# Side-chain choices in a nanobody against a butterfly FLYWCH domain protein

The target is a FLYWCH-type domain-containing protein from butterflies (Papilionoidea), possibly a single domain of it: MNDDGEANFIPTRKGSMLLVHNGYAFRLKNKLAYGKKQWYCTSRMKTGCHVDVTTVIHRHQNIVNRVRNTHNHPPPGFYRRTDGSFKIV

The starting binder is a nanobody: QVQLVESGGGSVQAGGSLRLSCAASGYTSSIVMMAWFRQAPGKGDERVAVIWKKSGTTNYADSVKGRFTISQDNAKNTVYLQMNSLKPEDTALYYCASFSQIGPVSTKQNWGQGTQVTVSS

Residues are numbered sequentially along each chain, without an antibody numbering scheme. All structures and binding effects here are computed, and none is measured.

The site draws mainly on two stretches of the target. In the first, strand residues N8 to T12 lead through a loop at R13 and K14 into another strand at G15 to M17. The second includes F78, R80, the loop residue D83, S85 and F86. The binder's CDR2 loop lies over the target's P11 to G15, while CDR3 reaches the target's N8, F9, M17, F78, R80 and F86.

Each variant is built from, and compared with, the parent sequence, meaning the best design so far.

## CDR2 and the middle of CDR3

The first mutation is N59W, in CDR2, where the binder's asparagine rests against the target's K14. Binding is predicted to go down. The variant has no reliable modelled pose, so we can only infer that a bulky indole is a poor substitute for a small, neutral amide beside this lysine. The parent keeps N59.

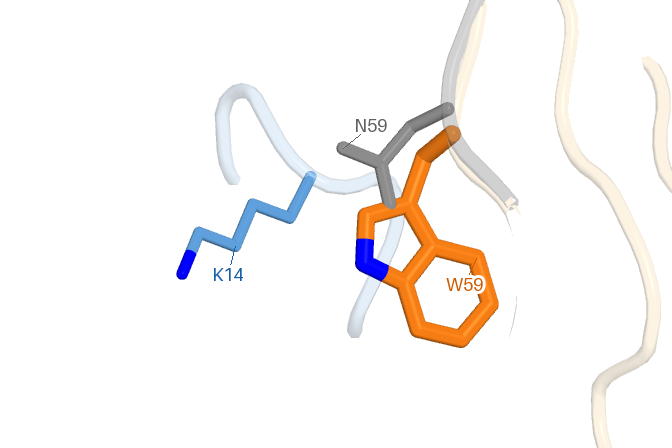
N59W beside the target's K14, with the old side chain in gray, the new one in orange and target residues in blue. Only one of the repeated predictions is pictured each time, with dashes for its possible hydrogen bonds; the text follows the consensus of the predictions, so the two can differ.

Next is W52Y, also in CDR2. The tryptophan covers the target's P11, T12, R13, G84 and S85, and hydrogen-bonds to the R13 backbone. In the predictions, this variant underperforms the parent and is dropped. Its placement on the target is uncertain. One possibility is that tyrosine's hydroxyl lands where it must shed water without finding a partner.

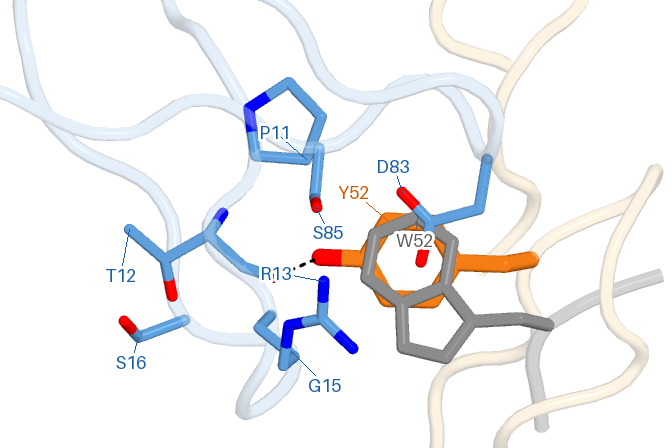
W52Y among the target's P11, T12, R13, D83 and S85.

In CDR3, V105F replaces a valine that touches the target's F78 and F86 and bonds through its backbone to the target's N8. The likely effect is that binding gets stronger. Phenylalanine keeps both aromatic neighbors and also reaches the target's I10 and V20, while its backbone now pairs with the target's F9. These four side chains form a hydrophobic patch, which the ring probably fills more completely than valine can. V105F joins the parent sequence.

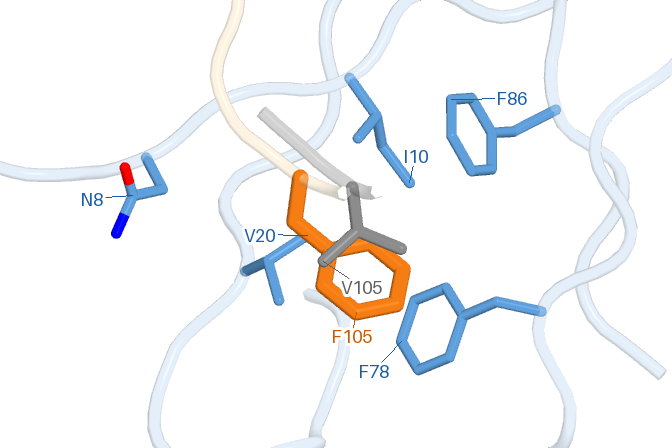
V105F with the target's N8, I10, V20, F78 and F86.

The next variant combines W52F and T57N in CDR2. In the current parent, W52 spans the target's P11 to R13 and D83 to S85, still bonded to the R13 backbone, while T57 has no lasting contact. Together, the mutations produce tighter predicted binding.

F52 gives up the hydrogen bond but lies against the target's P11, R13, G15, D83 and S85. N57 only grazes the target's D83, and the binder's S55 gains a hydrogen bond to that aspartate. A smaller ring may let the loop settle closer, though neither mutation can be credited separately. Both are carried forward.

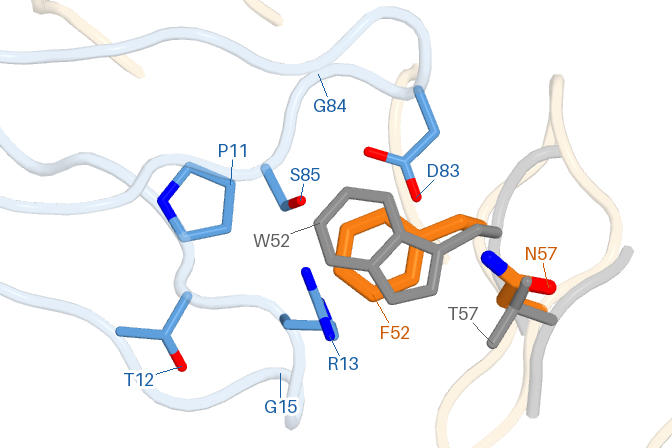
W52F and T57N near the target's P11, R13, G15, D83 and S85.

Now take S55A with N59D. The binder's S55 touches and hydrogen-bonds to the target's D83, and N59 sits against the target's K14. Under this pair, predicted affinity goes down sharply, and no dependable pose emerges. Alanine offers D83 less surface and no hydroxyl, while aspartate adds a charge to the interface. Either could contribute, and the parent stays unchanged.

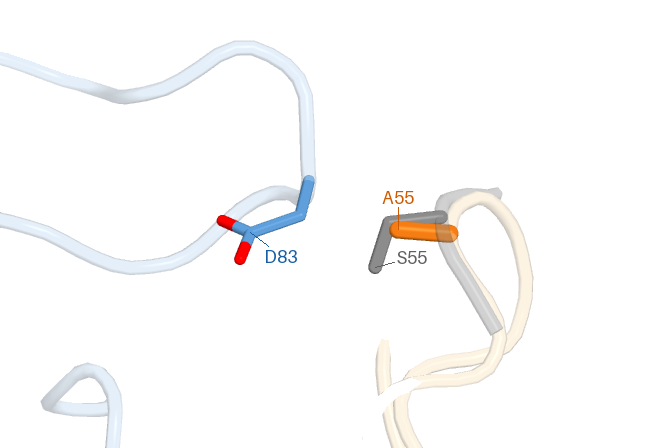
S55A beside the target's D83.

## The target's strand from N8 and its turn at K14

S106I changes a CDR3 serine that hydrogen-bonds to the target's N8. Predicted binding goes down. Isoleucine merely brushes the target's N8 and F9, so it seems to surrender a polar interaction without burying enough hydrophobic surface to compensate. The serine stays.

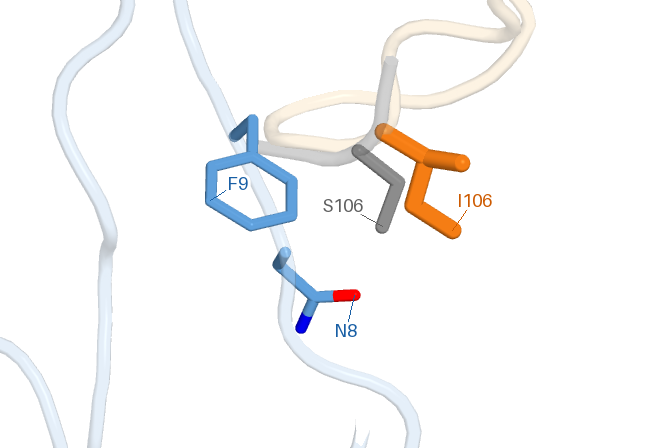
S106I next to the target's N8 and F9.

F99V and S106T come together in CDR3, where F99 leans on the target's M17 and S106 bonds to the target's N8. This variant roughly matches the parent in the predictions and is not adopted.

V99 still touches the target's M17, now joined by the binder's Q109. T106 contacts the target's N8 without the serine's hydrogen bond, and the backbones of binder residues 105 and 107 bond to N8 instead. Meanwhile, F105 loses the target's I10, and T107 loses both the target's M17 and its backbone pairing with F9. The loop appears to trade one set of contacts for another of similar value.

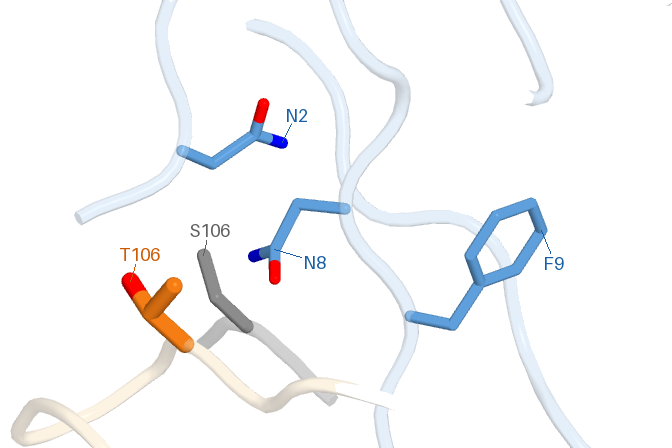
S106T with the target's N2, N8 and F9.

Another CDR3 pair is F105G with T107S. F105 occupies the target's patch of I10, V20, F78 and F86. T107 hydrogen-bonds to the target's F9 backbone, partly through its own backbone, and touches F9 and M17. The expected effect is much weaker binding, so both are discarded.

The model cannot place this variant with confidence. Glycine removes the ring and loosens the loop, while serine lacks threonine's methyl group and favors an extended backbone less. Losing the ring is a plausible main cause, but this pair cannot establish that.

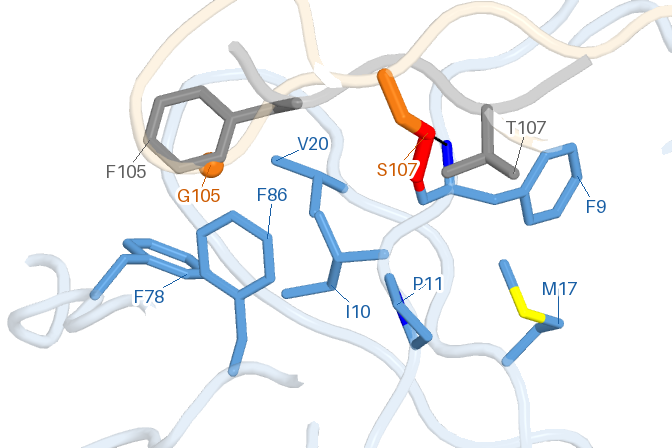
F105G and T107S facing the target's F9, I10, M17, V20, F78 and F86.

Back in CDR2, N59D now appears alone, putting a carboxylate where the amide meets the target's K14. Compared with the parent, it produces looser predicted binding and is not kept.

D59 does form a salt bridge with K14. However, the binder's V50 loses the target's G15, and framework residue R47 exchanges its packing against the target's G15 and S16 for hydrogen bonds to the K14 and G15 backbone. The salt bridge may not repay the cost of desolvating charges and disturbing that packing. The drop is smaller than with S55A included, suggesting that the alanine adds a penalty in that pair.

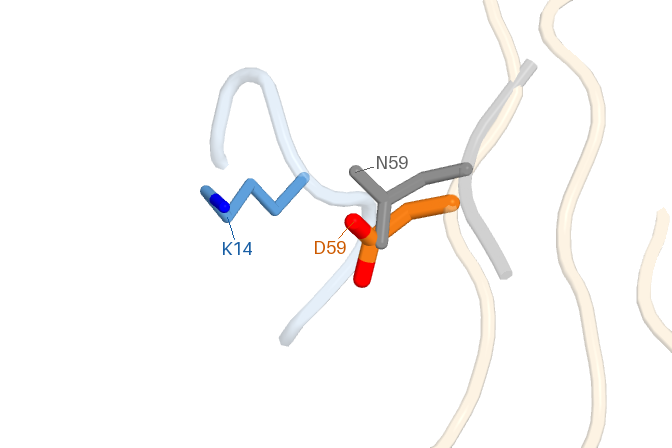
N59D beside the target's K14.

S106P places proline in CDR3, in place of the serine bonded to the target's N8. Under this mutation, computed affinity falls steeply, and the parent is retained. No trustworthy pose is available. Proline has neither a hydroxyl nor a backbone NH, and its ring restricts the chain, which could distort the segment holding F105 and T107 against the target.

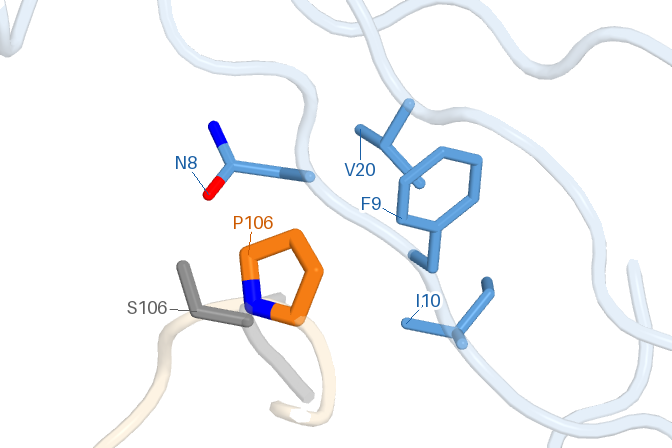
S106P laid onto the parent's pose, with the target's N8, F9, I10 and V20.

S106G removes that same side chain, and with it the hydroxyl facing the target's N8. Predicted binding goes down by a large margin. Glycine makes only glancing contact with the target's N8 and F9. Since it fares worse than isoleucine, which also lacks a hydroxyl, extra backbone flexibility probably adds to the cost. S106 remains.

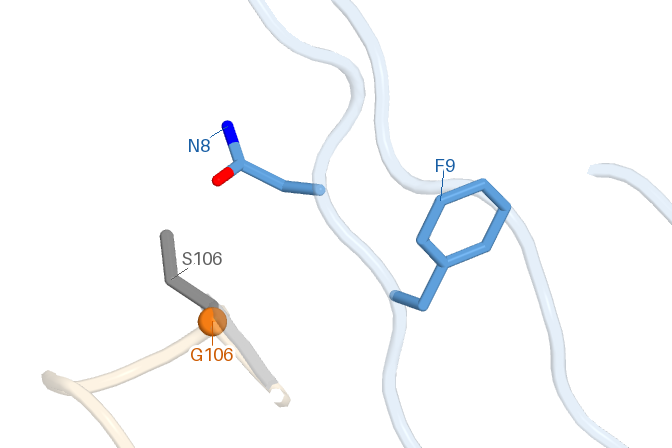
S106G next to the target's N8 and F9.

One position along, T107F replaces the threonine that bonds to the target's F9 backbone and touches F9 and M17. In the predictions, this variant falls far short of the parent and is set aside.

The ring reaches the target's I10, P11, M17 and F86, and the binder's V32 picks up the target's G84, but residue 107 no longer bonds to F9. The added bulk probably displaces CDR3 from the strand edge, and new hydrophobic contacts do not make up for it.

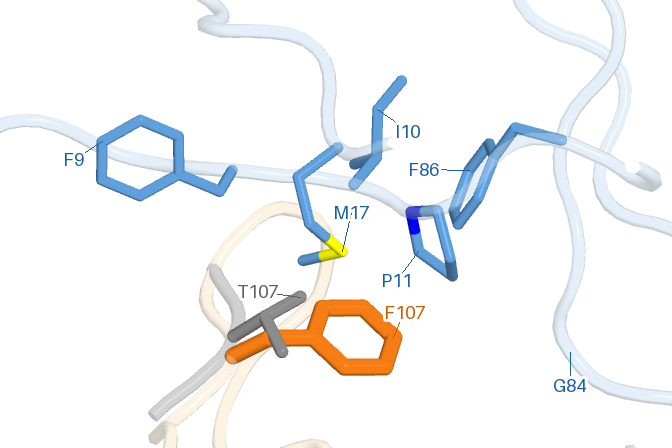
T107F among the target's F9, I10, P11, M17, G84 and F86.

F99M puts a flexible chain in place of the CDR3 ring resting on the target's M17. The likely effect is that binding gets much weaker, so F99 stays.

Methionine touches the target's F9, I10 and P11 as well as M17, and the binder's R47 and Q109 also gain contacts. Yet the binder loses its hydrogen bonds from S55 to the target's D83 and from S106 to the target's N8, and F105 leaves the target's I10. Methionine may push toward the strand and shift the whole binder, which the shorter valine might do less.

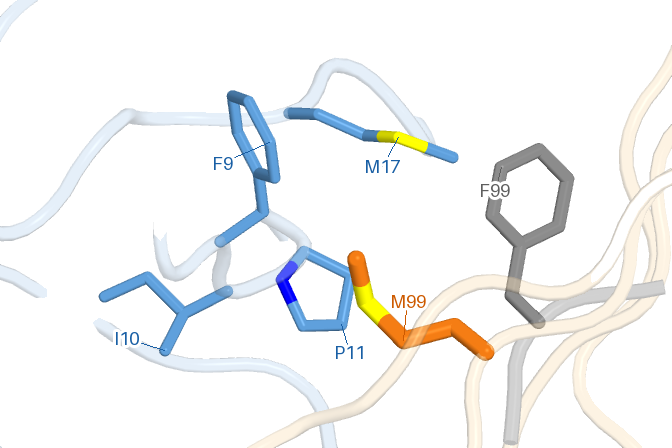
F99M with the target's F9, I10, P11 and M17.

## CDR2 and the target's loop at D83

S55V replaces the CDR2 serine that touches and hydrogen-bonds to the target's D83. Compared with the parent, it produces tighter predicted binding.

Valine keeps contact with D83, and the binder's N57 takes over as the hydrogen-bond partner. The backbone of the binder's P104 also gains a bond to the target's R80, although F52 loses the target's G15. Valine probably supplies packing that alanine cannot, while its neighbor satisfies the carboxylate. S55V enters the parent sequence.

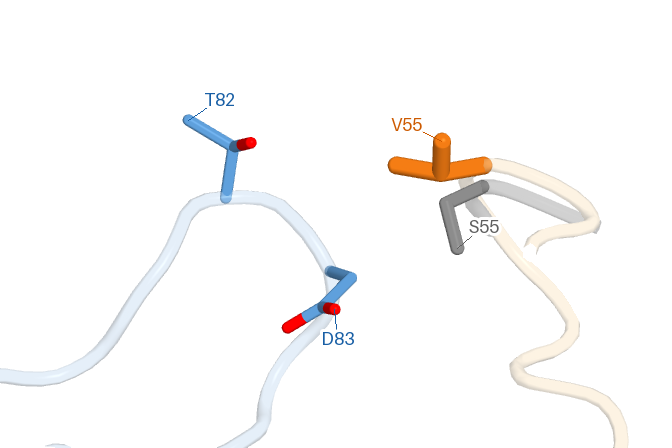
S55V beside the target's T82 and D83.

F52L in CDR2 is then paired with P104T in CDR3. F52 lies against the target's P11, R13, D83 and S85, and P104 bonds through its backbone to the target's R80. Predicted affinity drops heavily, and neither mutation is kept. With no convincing pose, the cause remains open: leucine lacks a flat aromatic face, and threonine removes proline's restraint next to F105.

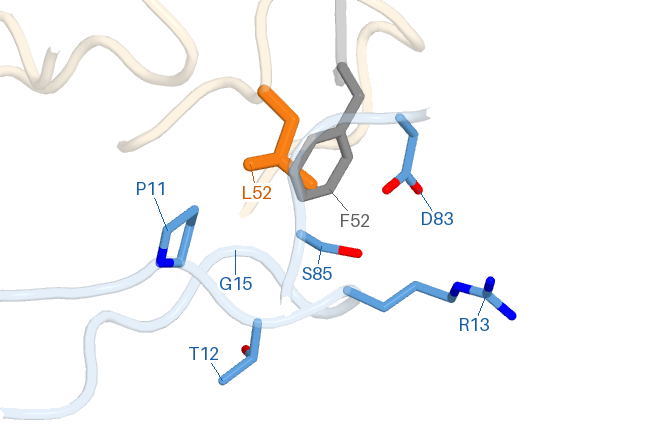
F52L among the target's P11, T12, R13, G15, D83 and S85.

F52L also appears with V55I, changing both that ring and the valine against the target's D83. Binding is predicted to go down sharply, and the parent stands. Again, the pose is uncertain. Isoleucine could crowd D83, but F52L is shared by both pairs, which makes loss of the ring the simpler, though unproven, explanation.

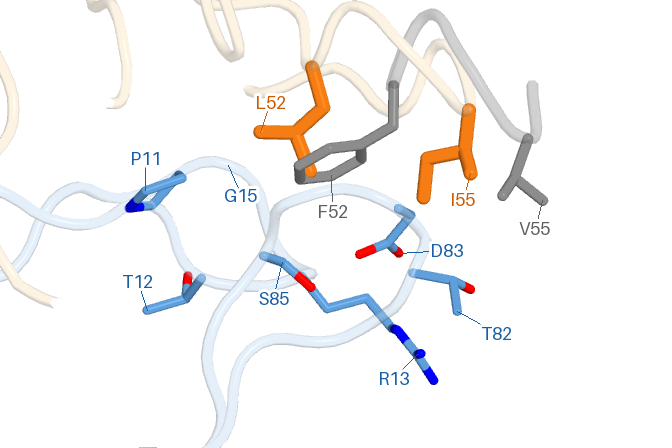
F52L and V55I near the target's P11, R13, T82, D83 and S85.

## What this target wants

The best design overall carries W52F, S55V, T57N and V105F: QVQLVESGGGSVQAGGSLRLSCAASGYTSSIVMMAWFRQAPGKGDERVAVIFKKVGNTNYADSVKGRFTISQDNAKNTVYLQMNSLKPEDTALYYCASFSQIGPFSTKQNWGQGTQVTVSS

It is predicted to bind far better than the starting nanobody, with moderate confidence in the modelled interface.

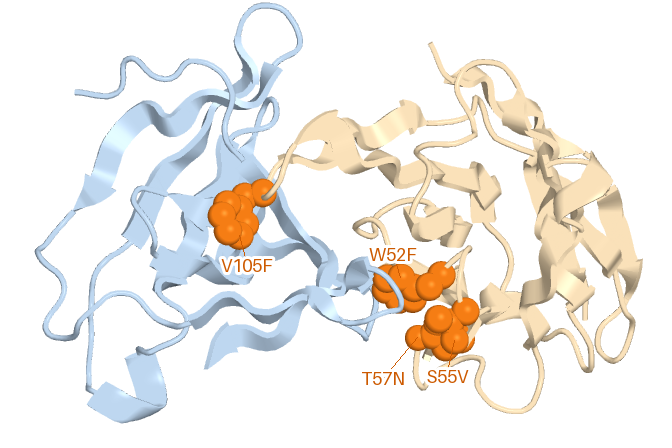
The final complex, with the target in pale blue, the binder in pale orange and side chains that differ from the start as orange spheres.

In CDR3, the predictions favor a large hydrophobic ring at binder position 105, filling the target's patch of I10, V20, F78 and F86. Beside it, they favor small hydroxyl-bearing residues: S106 toward the target's N8 and T107 along the target's F9 backbone. F99 covers the target's M17, and valine there is tolerated in combination with T106. The binder's Q101 and P104 hydrogen-bond to the target's R80.

In CDR2, they favor phenylalanine at 52 against the target's P11 and R13, valine at 55 with asparagine at 57 around the target's D83, and a small, neutral amide at 59 by the target's K14.

They disfavor tyrosine at 52, and probably leucine too, along with tryptophan or aspartate at 59, methionine at 99, isoleucine, glycine or proline at 106, and phenylalanine at 107. On this target, an added contact or salt bridge appears to help only when the surrounding packing and backbone hydrogen bonds largely survive.